Client: A loop tryptophan, right beside a second one, marks this site on a bacterial peptidase M4. The sequence may cover just one domain.

Target: MDQAIEAARRYVSAYGNSDLALSEVMEFSDNFYADIIEQSTGIHAFELLIDHYTGRVSPEIGPNMMWNVKYGPMGGWWNASTDAMTATPQQALDLAQAWLDANLPGTSVADAAEPFYGYYTIHVLTNGQISGMLSVNGYTGQVWFHAWHGTYIGMQSLEEKPTD

Starting minibinder, 85 residues: DKLFLFMMEAMTEMFKVLQEKEDYDMMYEIYYEMKDAKNMLEGMEVLAKFAKIVIPMLSDSDPRKKILEGHLKQLEKNIEEKRRQ

How do they meet?

Consultant: That tryptophan is the target's W78. The binder's first helix runs from it past M66 and W67 to W144, while its second helix covers the target's P59, I61 and P73. Every structure and outcome here is computed, and nothing is measured.

Client: What does the swap F4->H do?

Consultant: Predicted affinity falls. Early in the first helix, F4 rests against the target's V69, M74, W77 and W78, whereas histidine keeps only the tryptophans. A smaller, more polar ring probably suits this greasy patch less well.

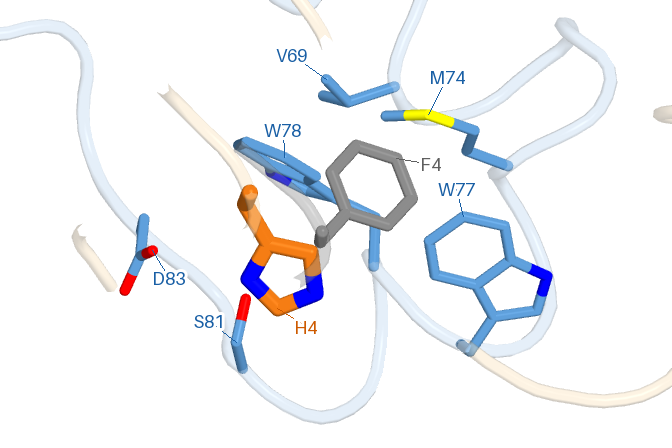
F4->H near the target's V69, M74, W77 and W78, with the old side chain gray, the new one orange and target residues blue. Dashes in these pictures mark polar contacts in a single prediction; the text goes by what most predictions agree on, which may be fewer bonds.

Client: And M14->I, further along that helix?

Consultant: It is predicted to be harmful. Neither side chain holds a lasting contact with the target, though the binder's Q19 loses the target's W144 and its Y24 loses W148. The effect may be indirect, since isoleucine's branching suits a helix less well.

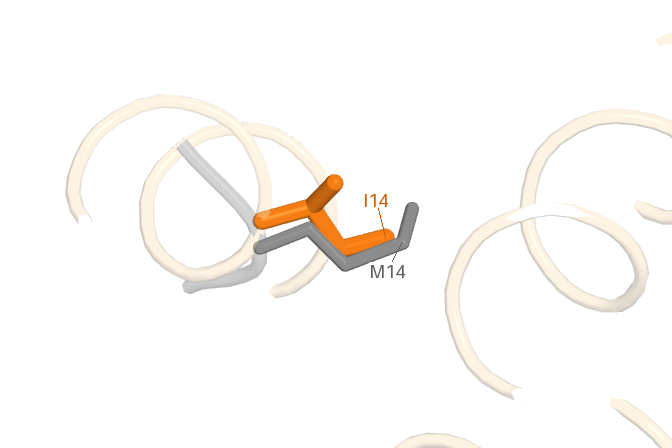
M14->I, with no target residue near enough to draw.

Client: What about F4->R with Q19->A?

Consultant: The calculation strongly disfavors the pair and cannot place the binder reliably. Arginine brings charge to F4's hydrophobic patch, and alanine removes most of a side chain that meets the target's W144 and W148. Both ends of the helix may suffer, but I can't divide the blame.

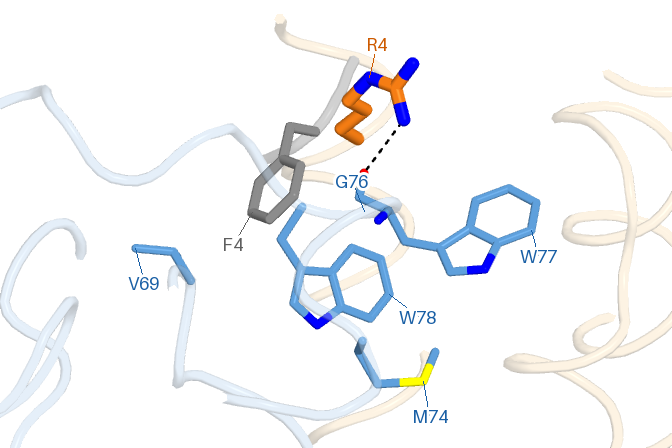
F4->R beside the target's V69, M74, W77 and W78.

Client: Suppose the step is D1->L plus E13->Y.

Consultant: That design is predicted to bind more weakly. At the binder's tip, leucine keeps aspartate's contact with the target's W78 and adds D83. In the first helix, E13 only grazes the target's Q142, and tyrosine finds no regular partner. The binder's F4 and L5 also lose W77 and W78 respectively, so the added hydrophobic bulk seems to buy little.

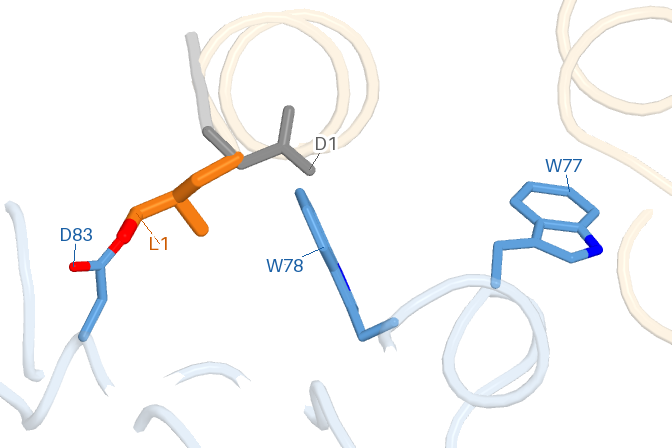
D1->L near the target's W77, W78 and D83.

Client: How does Q19->H fare?

Consultant: It is predicted to impair binding. Glutamine lies against both W144 and W148 of the target, but histidine touches only W148. Perhaps a rigid ring cannot follow both surfaces as the flexible amide does.

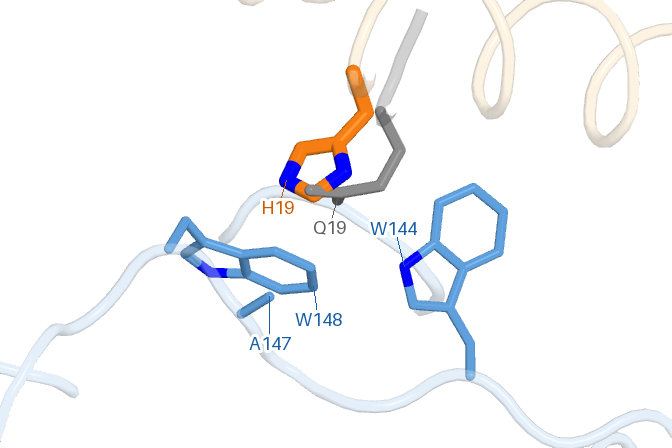
Q19->H with the target's W144, A147 and W148.

Client: What happens with F4->W?

Consultant: Predicted affinity rises, and this becomes the baseline. Tryptophan keeps the target's W78, trades V69, M74 and W77 for A80, D83 and Y139, and hydrogen-bonds to D83. The binder's K2 also gains a salt bridge to that aspartate. The likely advantage is a broad aromatic surface carrying an NH donor, which fits a hydrophobic patch with an acidic rim.

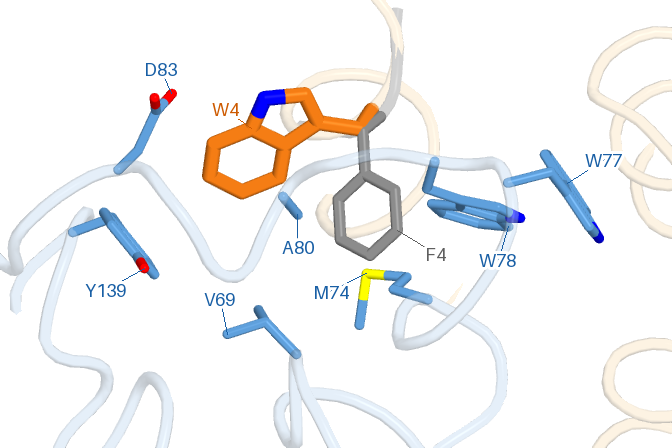
F4->W among the target's V69, M74, W77, W78, A80, D83 and Y139.

Client: From there, W4->M together with M34->I?

Consultant: The pair is disfavored by the calculation. Methionine at 4 returns to the target's M74, W77 and W78, giving up A80, Y139 and the D83 hydrogen bond, and the binder's K2 loses its salt bridge. In the second helix, residue 34 keeps the target's P73 and exchanges W78 for M74 and W77. I suspect the missing indole, though neither swap is tested alone.

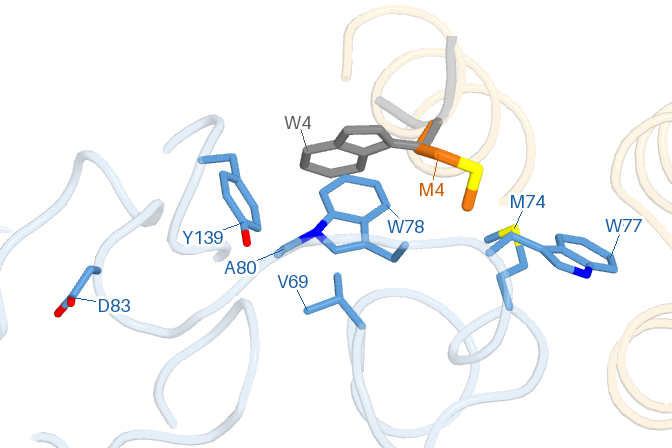
W4->M with the target's M74, W77, W78, D83 and Y139.

Client: What does F15->L give?

Consultant: Weaker predicted binding. From the first helix, F15 spans the target's M65, M66 and W144, and leucine no longer reaches M65. Methionines pack well against aromatic rings, so the smaller aliphatic group probably fills this spot less fully.

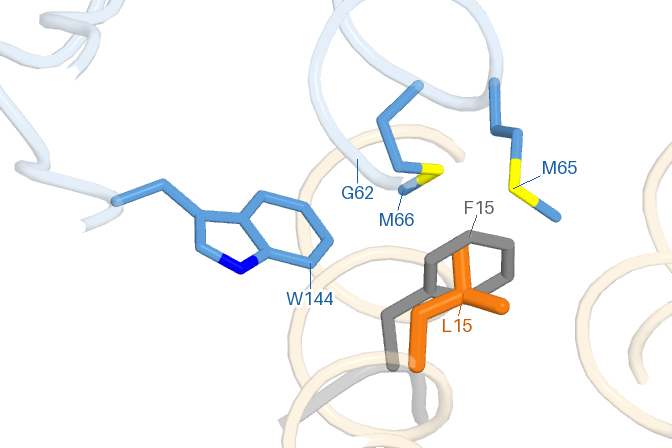
F15->L facing the target's G62, M65, M66 and W144.

Client: How about E9->D and K16->N, both in the first helix?

Consultant: Together they are predicted to be helpful, and both join W4 in the baseline. E9 only brushes the target's T140, aspartate has no persistent partner, and asparagine touches W144 as lysine does. Elsewhere, the binder's W4 gains the target's V69 and W77, and its L5 gains Y139. The shorter side chains may let the helix settle differently, but the local contacts don't explain the gain or single out either swap.

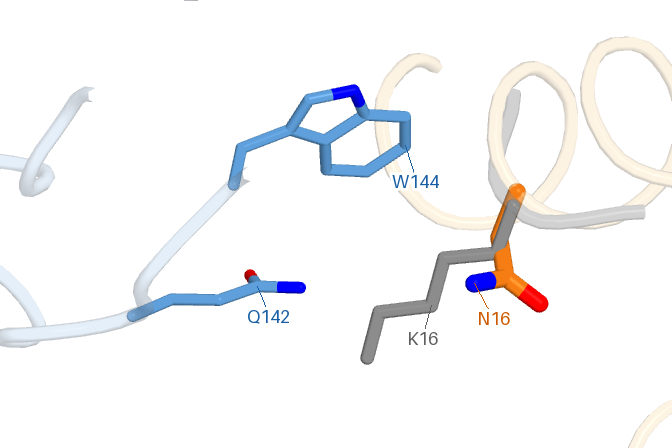
K16->N beside the target's Q142 and W144.

Client: And Q19->M?

Consultant: Predicted affinity drops. In this baseline, glutamine hydrogen-bonds to the target's W144 as well as touching W144 and W148. Methionine keeps both contacts and adds I61, but loses the hydrogen bond. Taken with histidine, this suggests the position needs both flexibility and a polar tip.

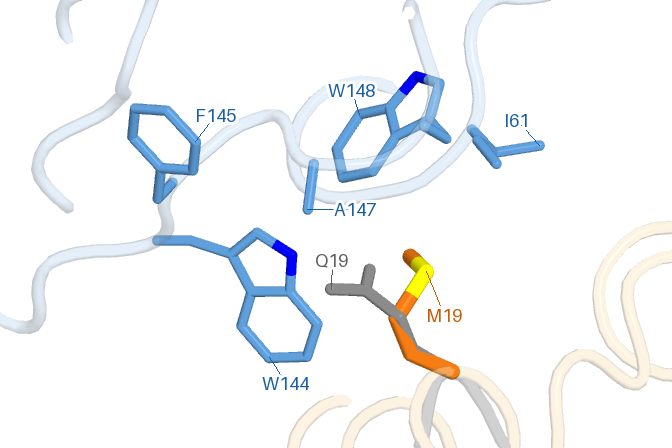
Q19->M near the target's I61, W144 and W148.

Client: What if L5->V comes with Y31->F?

Consultant: They are predicted to impair binding severely. Valine, shorter than leucine, loses the target's Y139. In the second helix, phenylalanine keeps tyrosine's contacts with the target's P59, M65 and P73. The binder's K2 and W4 also shed contacts with D83 and W77 respectively. That hints at a loosened start to the first helix, although the missing hydroxyl could matter too.

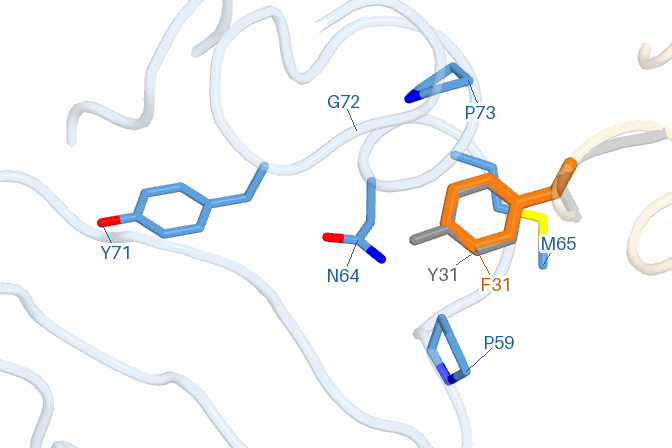
Y31->F against the target's P59, M65, Y71 and P73.

Client: Does M11->L change anything?

Consultant: It is predicted to bind more weakly. Both residues touch the target's M66 from the middle of the first helix, so that contact offers no explanation. The binder's W4 loses the target's V69 and W77 while gaining A80, so the branched side chain may nudge the helix.

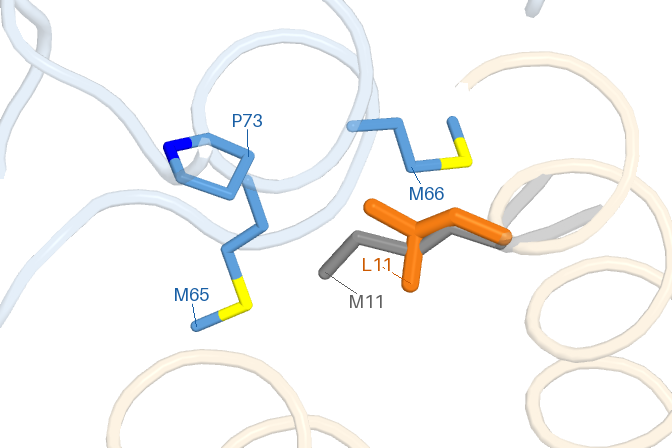
M11->L near the target's M65, M66 and P73.

Client: And M11->F combined with M14->I?

Consultant: The pair is predicted to be harmless but no real gain, so the baseline stays. Phenylalanine extends beyond the target's M66 to M65, P73 and M74, while residue 14 still has no stable target contact. However, the binder's Q19 and K35 lose their hydrogen bonds to the target's W144 and Y71 backbone. Since M14->I alone is disfavored on the starting design, the ring may be offsetting a cost, but that is only an inference.

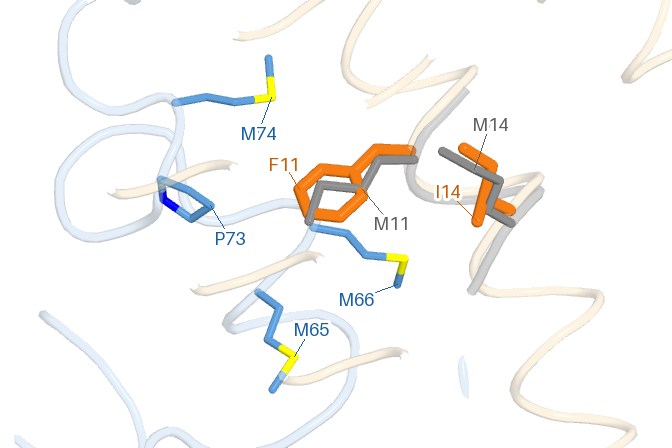
M11->F and M14->I, with the target's M65, M66, P73 and M74.

Client: What about N39->W, in the loop after the second helix?

Consultant: Predicted affinity falls sharply, and no trustworthy binding arrangement emerges. Asparagine only skims the target's W77. Tryptophan might crowd that residue or upset the binder's loop, but there are no dependable contacts to check.

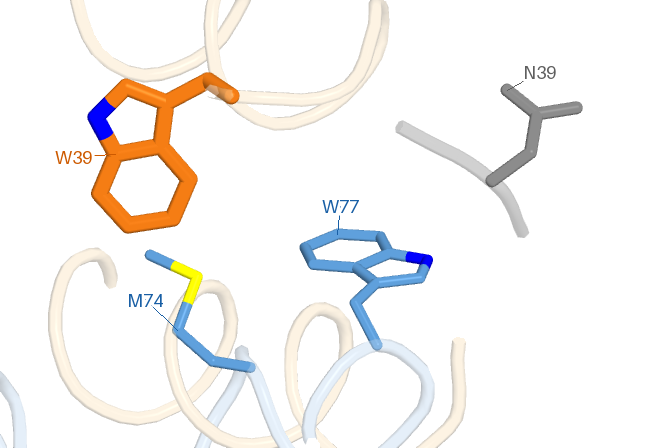
N39->W, overlaid on the baseline's pose, near the target's M74 and W77.

Client: How does the step F15->Y turn out?

Consultant: The calculation disfavors it. Tyrosine touches the same target residues, M65, M66 and W144, while the binder's K2 loses its D83 salt bridge and its W4 loses W77. A hydroxyl may be awkward in such nonpolar surroundings. With the leucine result, that points to a plain aromatic ring here.

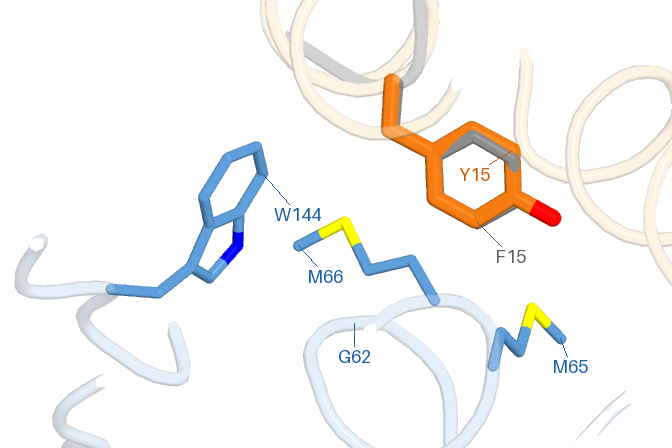
F15->Y facing the target's G62, M65, M66 and W144.

Client: Which design comes out best overall?

Consultant: The one carrying F4->W, E9->D and K16->N. It is predicted to bind much more tightly than the start, with a confidently modelled interface.

Its sequence: DKLWLFMMDAMTEMFNVLQEKEDYDMMYEIYYEMKDAKNMLEGMEVLAKFAKIVIPMLSDSDPRKKILEGHLKQLEKNIEEKRRQ

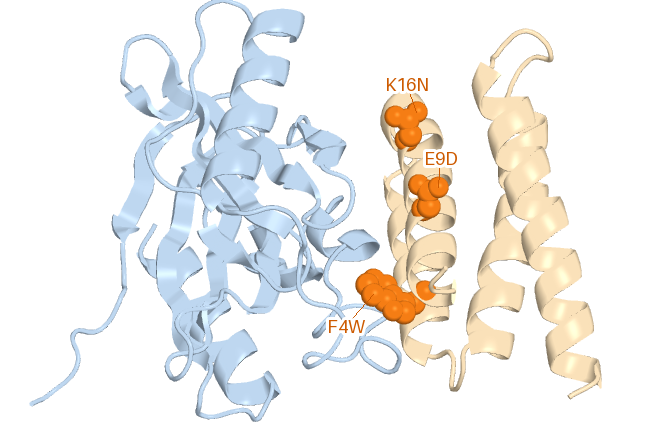
The whole final complex, with the target pale blue, the binder pale orange and side chains that differ from the start as orange spheres.

Client: So what does this target want from a binder?

Consultant: The predictions favor a largely hydrophobic face with a few well-placed polar groups. On the first helix, that means tryptophan at 4 against the target's V69, W77, W78, D83 and Y139, with the binder's K2 pairing with D83. They favor phenylalanine at 15 over the target's M65, M66 and W144, methionine over leucine at 11, and glutamine at 19 to hydrogen-bond with W144. D9 and N16 are favored as a pair, and L5 and Y31 are best kept, though they are only tested together.

The binder's T12 and Y28 also hydrogen-bond to the target's W67 and S58, and its Y24 covers I61 and W148, but no swap probes them. The predictions argue against smaller or charged residues at 4, leucine or tyrosine at 15, histidine or methionine at 19, isoleucine alone at 14 and tryptophan at 39.